The target is a putative endonuclease from Bacteroidota, possibly just one domain of it. The binder, an antibody Fv, meets it at a site made of both strands and helices, including the C-terminal end. All complexes here are computer models, so every outcome is a prediction and not a measurement.

Target sequence: MNFVVYILFSASLGKYYVGQTQDLEVRLQQHNSGRGKFTSTGAPWAVVHQQTFATRAEAVRLETTIKKRGIRRYLEAI

Starting design: VH: QVQLVQSGAEVKKPGSSVKVSCKASGYTFTDHYINWVRQAPGQGLEWMGRVDPDYGRTDYAEKFKKRVTITADKSTSTAYMELSSLRSEDTAVYYCARFSVYIGGKNYWGQGTLVTVSS VL: EIVLTQSPDFQSVTPKEKVTITCSANSAIYNIYWYQQKPDQSPKLWVHGTSLLASGVPSRFSGSGSGTDFTLTINSLEAEDAATYYCHHRYSNSSTFGGGTKVEIK

The predicted pose of the binder on its target:
């Protein structure tokens, strides 16, 4: 099983979004087709970072770390 | 103003080791990874590895992982790259760099350190 | 392990003409960065997120691509654009560079 933590960027909004999925291609299509409530206004979204884990627990830990640290601080560190 | 200042050029014999330093200033050293990239004369860029200065965690390119050691010293805000078992093919300019994935974030590169390996 | 293959290695181009540089990955990747490097200088970030120009980069540059194939284009070459251009992919625990493309003014 693959759990993907991803970070998206909207050039039109100048904003980032962090999420988790088992299928990033499908999820990105959903964000860009206007199906996500938050992300519908910022399409198109581009992937700027992703990381894949074997377990949901690992993915949740990273997603939580990114949200606590702040997406900008995290992306500037790596 | 972020700066990465590297140690001076070195001439080494095959089979020896080199340790290049990279002193960081103008930012919180533990907040950003330090990457090492080399460039042989007339050749392209090769990523060697990186260190998270906060925890000392490293990632190495497969090509170098048997011979490279990358470390960070928080007390001096200095990162180090040591390459062992030097061969003539290791003649290159070695850069330290602070990358950013953030859109609008800046990359900072050290001035480079020429390491010449000759018999 | 991701491998990036750039093409061409070298091109000599008449001023004002279009330059196209390609970067091909051995498996699908989500984006790339482009760097410009002039002799005796460190590389400069030129394009990030495949298509977003870095600050100060002229609009004659554009980046595009997806999957395994990515392109850097200079619409109308200027003398100051003579440089070597590298593609770069960063992933969670590693990164890799393409072999570079040297662009000269004919």
């Amino acid at each position: 099983m693959n759990f993907v933590v991803y970070i998206l960027f909207s050039a039109s909004l100048g904003k980032y979004y962090v999420g988790q999925t088992q299928d990033l291609e499908v999820r990105l299509q959903q964000h860009n087709s206007g199906r996500g409530k938050f992300t519908s206004t910022g399409a198109p979204w581009a992937v700027v970072h992703q990381q894949t884990f074997a377990t949901r627990a690992e993915a949740v830990r990273l997603e939580t770390t990114i949200k606590k640290r702040g997406i900008r601080r995290y992306l500037e560190a790596i | 103003q972020v700066q990465l200042v590297q140690s001076g050029a070195e001439v080494k014999k095959p089979g020896s080791s080199v340790k290049v330093s990279c002193k960081a200033s103008g930012y919180t050293f533990t907040d950003h990874y330090i990457n090492w990239v080399r460039q042989a004369p007339g050749q392209g860029l090769e990523w060697m590895g990186r260190v998270d200065p906060d925890y000392g965690r490293t990632d190495y390119a497969e090509k170098f992982k048997k011979r490279v050691t990358i470390t960070a010293d928080k007390s001096t805000s200095t990162a180090y790259m040591e390459l062992s078992s030097l061969r003539s093919e290791d003649t290159a300019v070695y850069y330290c760099a602070r990358f950013s994935v953030y859109i609008g974030g800046k990359n900072y590169w050290g001035q480079g350190t020429l390491v010449t390996v000759s018999s | 392990e991701i491998v990036l293959t750039q093409s061409p290695d070298f091109q000599s181009v008449t001023p004002k003409e279009k330059v196209t540089i390609t970067c091909s990955a051995n498996s699908a990747i989500y984006n790339i960065y482009w760097y410009q490097q002039k002799p005796d200088q460190s590389p400069k970030l030129w394009v990030h997120g495949t298509s977003l120009l870095a600050s100060g980069v002229p609009s004659r540059f554009s980046g595009s691509g997806s999957g395994t194939d990515f392109t850097l284009t200079i619409n109308s070459l200027e003398a100051e654009d003579a440089a070597t251009y590298y593609c770069h992919h960063r992933y969670s625990n590693s990164s890799t560079f393409g072999g570079g493309t040297k662009v000269e003014i004919k």

Numbering runs sequentially along each chain, without an antibody scheme. Binder residues are marked VH or VL, and unmarked residues belong to the target. Each step mutates the running best, initially the starting design, and is compared with it.

Problem: What does VL p.Tyr30Asn do in CDR-L1?

Solution: It is predicted to impair binding. The tyrosine lies against Val47, Val48, His49 and Gln50, and the variant has no reliable pose. A short amide probably cannot replace the ring's broad surface.

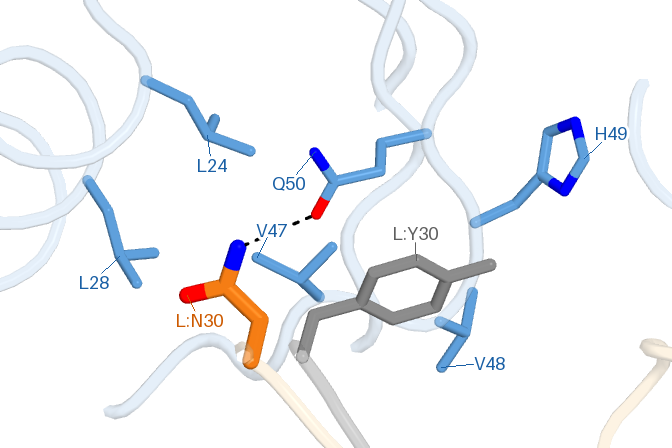
VL p.Tyr30Asn near Val47 to Gln50, with the old side chain gray, the new one orange and target residues blue. Dashes in these pictures mark polar contacts in a single prediction; some don't hold up in repeat predictions, and the text doesn't count them.

Problem: How does VL p.Tyr30Trp + p.Leu52Ile, in CDR-L1 and CDR-L2, compare?

Solution: The modelled interaction is about as strong, and the starting design stays. Tryptophan keeps Val47 and Gln50, hydrogen-bonds to the latter, and trades Val48 and His49 for helical Leu24, Glu25 and Leu28. Isoleucine meets Phe9 as leucine does. Both mutations conserve side-chain character, which may explain the tolerance.

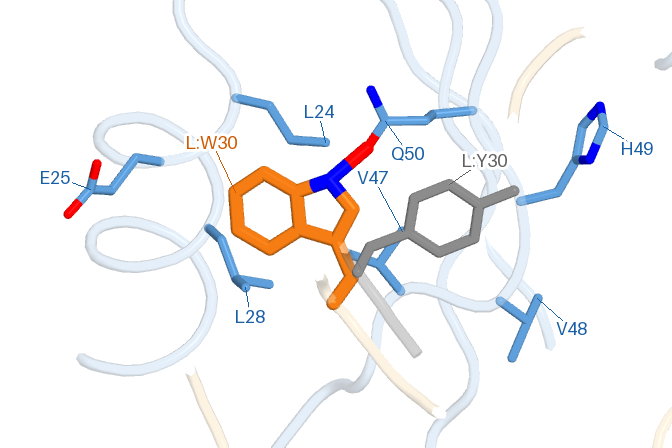
VL p.Tyr30Trp with Leu24, Glu25, Leu28 and Val47 to Gln50.

Problem: What follows from VL p.Asn31Thr in CDR-L1?

Solution: Predicted binding is essentially unchanged, and the mutation is not kept. Asparagine's hydrogen bond to the Val47 backbone gives way to threonine packing against Val48. Meanwhile VL Tyr30 leaves Val48 and His49 for Leu24, Leu28 and the Glu25 backbone. Gains and losses seem to cancel.

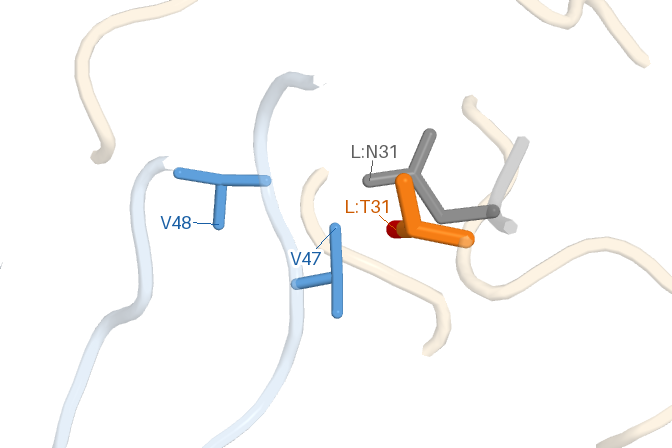
VL p.Asn31Thr beside Val47 and Val48.

Problem: What is the effect of VH p.His32Val in CDR-H1?

Solution: It is expected to reduce affinity sharply. Histidine rests against Glu76 and hydrogen-bonds to its backbone, a bond that valine's side chain cannot make. That loss may be why the variant cannot be placed with confidence.

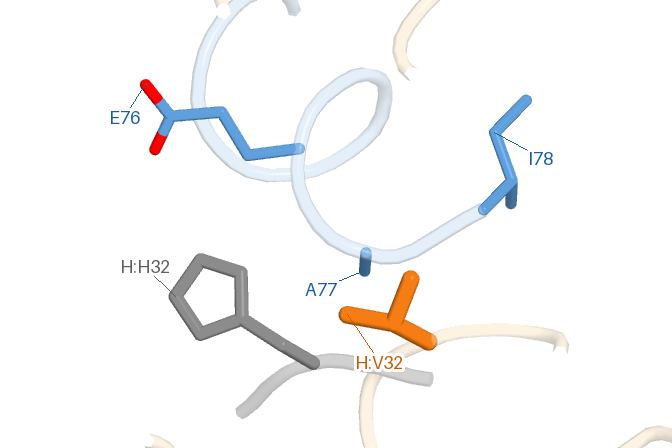
VH p.His32Val with Glu76, Ala77 and Ile78.

Problem: How does VH p.Tyr102Lys fare in CDR-H3?

Solution: The modelled interaction gets weaker. Tyrosine nestles among Tyr16, Arg72, Leu75 and Glu76, while the lysine variant's pose is uncertain. Lysine could in principle pair with Glu76, but it lacks a flat face and would bring positive charge near Arg72.

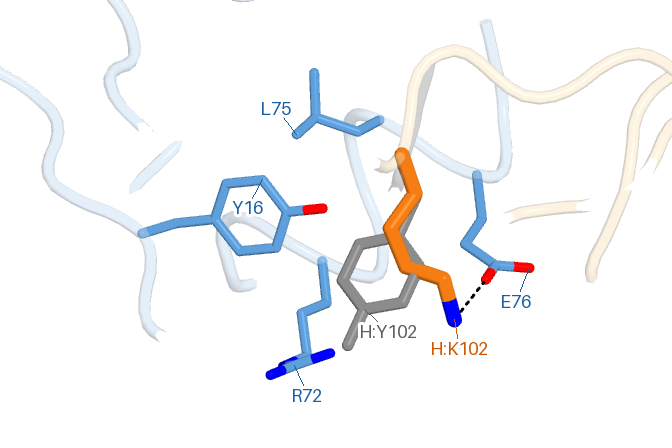
VH p.Tyr102Lys among Tyr16, Arg72, Leu75 and Glu76.

Problem: What happens with VH p.Ser100His + p.Val101Tyr in CDR-H3?

Solution: The pair is computed to be strongly unfavorable. Serine only grazes Leu75 and Glu76, while valine contacts Leu75 and Ile78 and makes a backbone-to-backbone hydrogen bond with Leu75. No dependable pose emerges. Two rings may crowd this close approach, though neither can be blamed individually.

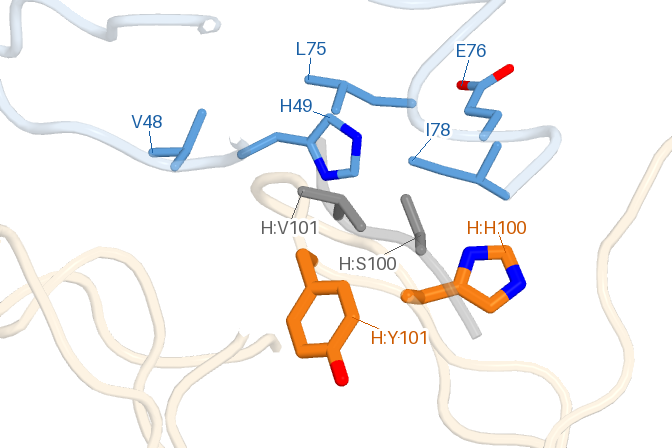
VH p.Ser100His + p.Val101Tyr near Val48, Leu75, Glu76 and Ile78.

Problem: And VH p.Ser100Gln on its own?

Solution: Binding is predicted to be severely impaired, with no trustworthy pose. Serine's light touch on Leu75 and Glu76 does not explain so large an effect. Space may be tight, or serine may help shape the loop.

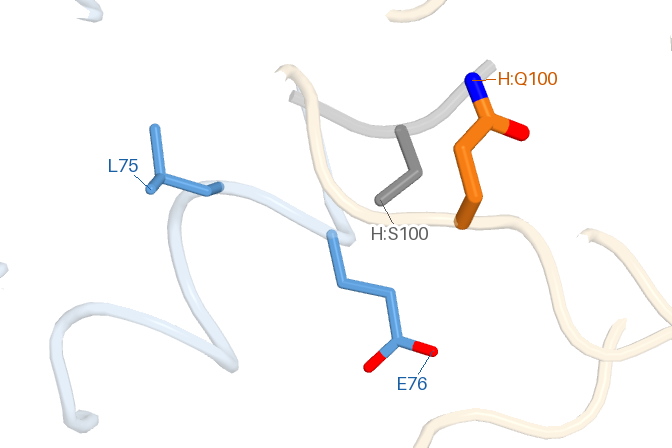
VH p.Ser100Gln beside Leu75 and Glu76.

Problem: What comes of VH p.Tyr33His + p.Tyr102Val, spanning CDR-H1 and CDR-H3?

Solution: A large reduction in affinity is expected. VH Tyr33 leans on Ile78 and shares a backbone hydrogen bond with Ala77, and VH Tyr102 covers the patch around Tyr16 and Leu75. The variant is not reliably positioned. Both replacements offer less hydrophobic surface, but their effects cannot be separated.

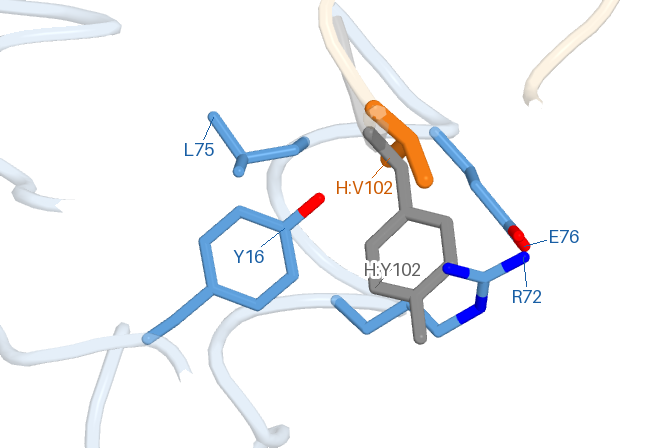
VH p.Tyr102Val with Tyr16, Arg72, Leu75 and Glu76.

Problem: What does VL p.Ser92Leu do in CDR-L3?

Solution: It is computed to be unfavorable. Serine sits against Gln51, and the leucine variant has no secure pose. A branched hydrocarbon may be a poor match for this polar stretch of strand.

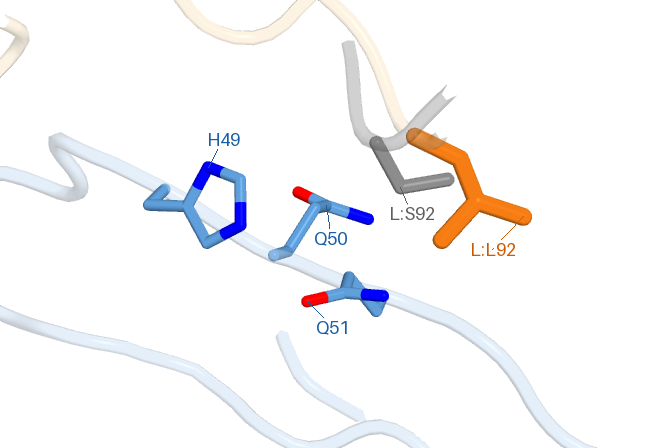
VL p.Ser92Leu near His49, Gln50 and Gln51.

Problem: How does VH p.Tyr33Phe + VL p.Ser92Asn fare?

Solution: The modelled interaction gets stronger, and this becomes the running best. Phenylalanine preserves the Ala77 backbone bond and Ile78 contact. Asparagine retains Gln51, adds a backbone-to-backbone hydrogen bond with Gln50, and bonds to the Thr52 backbone. VL Tyr30 also exchanges Val48 and His49 for Leu24 and Leu28. The new bonds are a plausible cause, but neither mutation is tested alone.

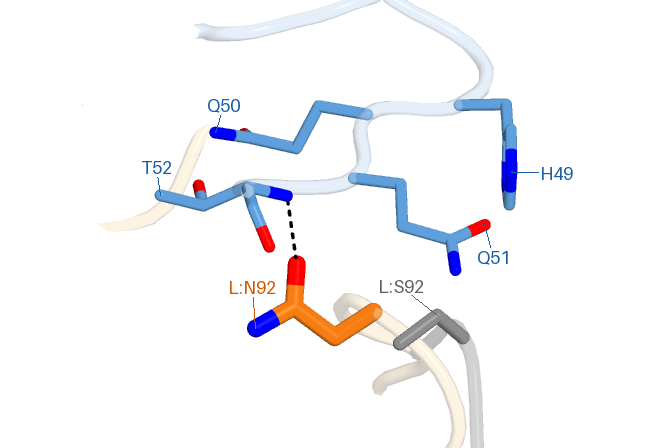
VL p.Ser92Asn along His49, Gln50, Gln51 and Thr52.

Problem: What is the effect of VH p.Tyr102Trp?

Solution: It is expected to enhance affinity and is carried forward. Tryptophan keeps tyrosine's contacts with Tyr16, Arg72, Leu75 and Glu76 and also reaches Ile71. The larger ring system probably fills this patch more completely.

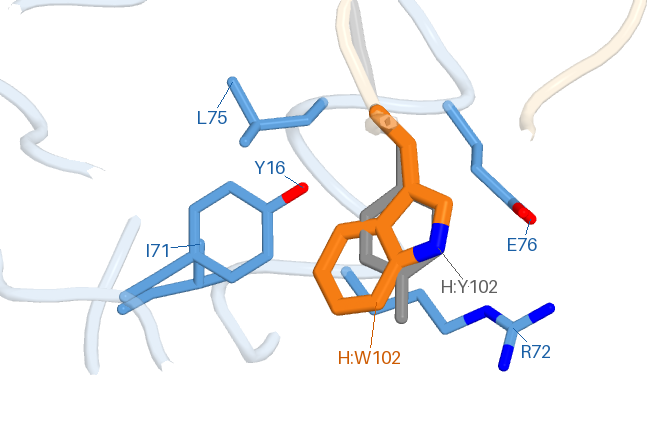
VH p.Tyr102Trp among Tyr16, Ile71, Arg72, Leu75 and Glu76.

Problem: What happens with VH p.Ser100Ala + VL p.Tyr91Arg, one in each third CDR?

Solution: Together they are predicted to impair binding greatly, leaving the pose unresolved. The serine skims Leu75 and Glu76, and the tyrosine skims Gln50, so the contacts explain little. Losing a hydroxyl, or swapping a ring for a charge, might disturb the loops.

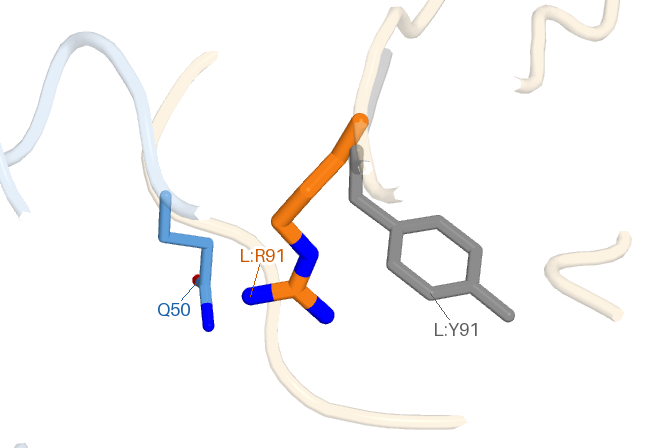
VL p.Tyr91Arg near Gln50, with the variant laid onto the earlier design's pose.

Problem: How does VH p.Trp102Phe + p.Ile103Val in CDR-H3 compare?

Solution: The modelled interaction gets weaker. Phenylalanine loses Ile71 but holds tryptophan's other partners. Valine, like isoleucine, contacts Phe9 and Tyr16 and hydrogen-bonds to Tyr16 through its own backbone. Reduced burial at either position could be responsible.

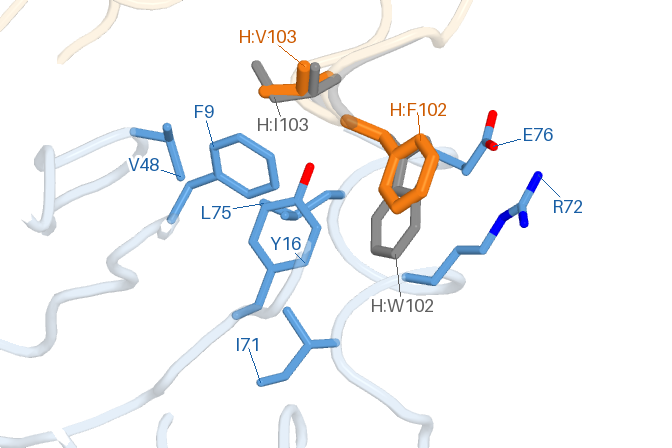
VH p.Trp102Phe + p.Ile103Val with Phe9, Tyr16, Ile71, Arg72 and Leu75.

Problem: What follows from VL p.Tyr30Gln?

Solution: It is computed to be highly unfavorable. Tyrosine now bridges Leu24, Leu28, Val47 and Gln50, whereas the glutamine variant has no convincing placement. As with asparagine, an amide seems a poor substitute for a ring on this largely hydrophobic surface.

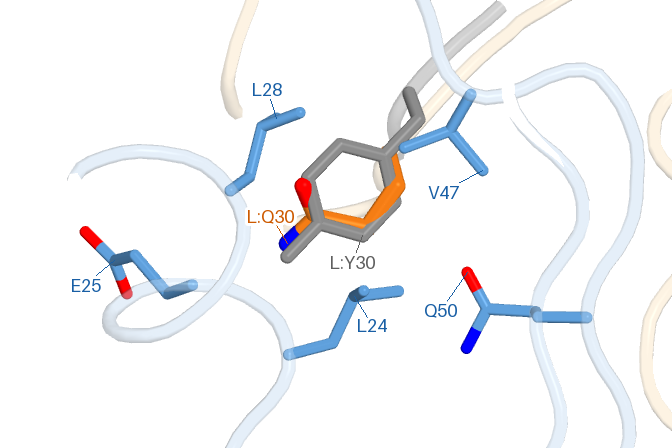
VL p.Tyr30Gln near Leu24, Leu28, Val47 and Gln50.

Problem: What comes of VH p.Trp102Tyr + p.Ile103Asp?

Solution: Affinity is expected to fall steeply, and the pose is uncertain. Returning to tyrosine undoes an earlier predicted gain, probably giving up Ile71. Aspartate would put a charge where isoleucine meets Phe9 and Tyr16. Since tyrosine supports a pose in earlier designs, burying that charge is the likely extra cost.

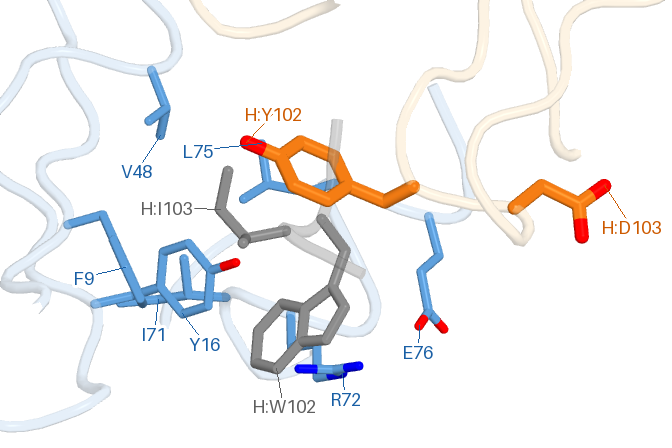
VH p.Trp102Tyr + p.Ile103Asp with Phe9, Tyr16, Ile71 and Leu75.

Problem: What does VH p.Ser100Tyr do?

Solution: The modelled interaction gets far weaker, without a reliable pose. A ring may not fit where serine brushes Leu75 and Glu76. Bulk cannot explain the alanine variant, however, which also carries a second mutation. A role for serine in loop shape would fit all the variants.

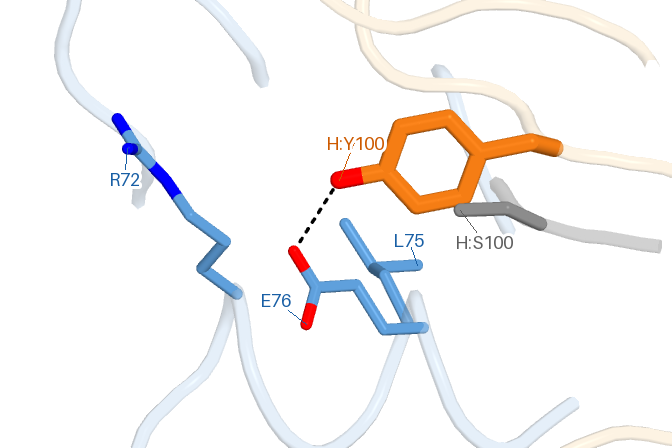
VH p.Ser100Tyr near Arg72, Leu75 and Glu76.

Problem: How does VH p.Asp31Leu fare in CDR-H1?

Solution: It is predicted to impair binding substantially. Aspartate makes only glancing contact with Ala77. Leucine grazes Ala77 and Arg72, and the binder shifts on the target. These faint contacts do not account for the result, though losing a negative charge near Arg72 might contribute.

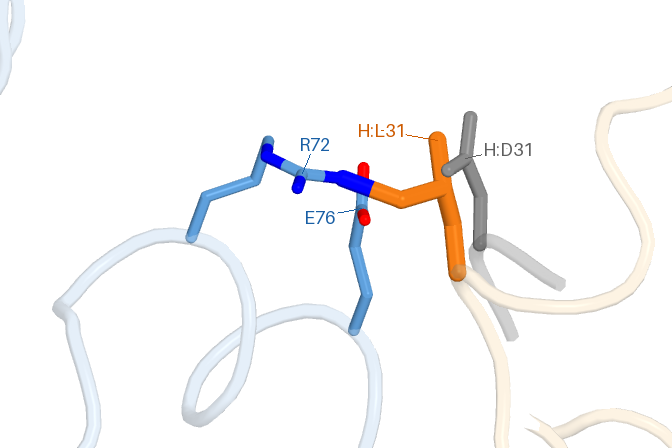
VH p.Asp31Leu near Arg72 and Glu76, with the old binder laid onto the new pose.

Problem: What is the effect of VH p.Val101Ala?

Solution: It is predicted to improve binding and becomes the running best. Alanine gives up valine's contact with Val48 but keeps Leu75, Ile78 and the backbone bond to Leu75. VH Ile103 takes over Val48, and VH Ser100 gains a hydrogen bond to Glu76. The smaller side chain may let the loop settle more snugly.

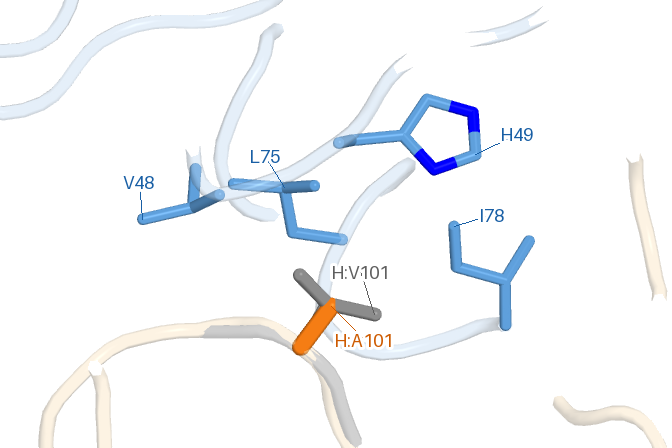
VH p.Val101Ala with Val48, His49, Leu75 and Ile78.

The overall best design carries VH p.Tyr33Phe + p.Val101Ala + p.Tyr102Trp and VL p.Ser92Asn. Its interface is modelled with confidence, and it is expected to bind much more strongly than the starting design.

Final design: VH: QVQLVQSGAEVKKPGSSVKVSCKASGYTFTDHFINWVRQAPGQGLEWMGRVDPDYGRTDYAEKFKKRVTITADKSTSTAYMELSSLRSEDTAVYYCARFSAWIGGKNYWGQGTLVTVSS VL: EIVLTQSPDFQSVTPKEKVTITCSANSAIYNIYWYQQKPDQSPKLWVHGTSLLASGVPSRFSGSGSGTDFTLTINSLEAEDAATYYCHHRYNNSSTFGGGTKVEIK

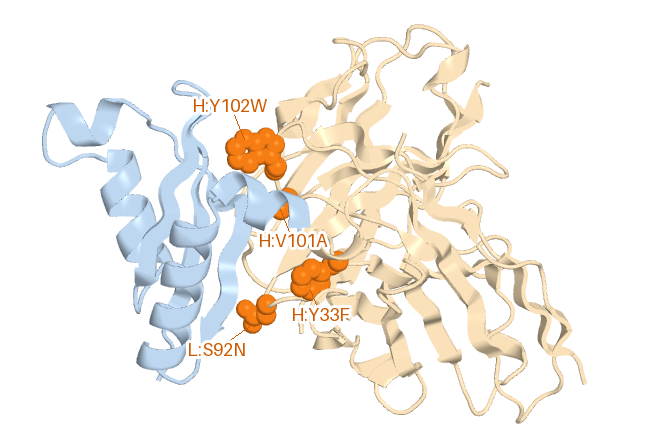
The whole final complex, with the target pale blue, the binder pale orange and side chains that differ from the start as orange spheres.

Against this target, the predictions favor a CDR-H3 with serine at VH 100 bonding to Glu76, a small alanine at VH 101 against Leu75, tryptophan at VH 102 reaching Ile71, and hydrophobic isoleucine at VH 103 against Phe9, Tyr16 and Val48. Around it, they favor histidine at VH 32 for the Glu76 backbone, aspartate kept at VH 31, and a large aromatic at VL 30 between helix and strand. Phenylalanine at VH 33 over Ile78 and asparagine at VL 92 along Gln50 to Thr52 are favored as a pair. VL Leu52 against Phe9 and VL Arg90, bonded to the Ile78 backbone, complete the modelled interface.

The predictions argue against replacing VH Ser100 or VH His32, putting amides at VL 30, placing charges at VH 102 or probably VH 103, and using leucine at VH 31 or VL 92. They also warn against assuming that a residue with little target contact is free to change.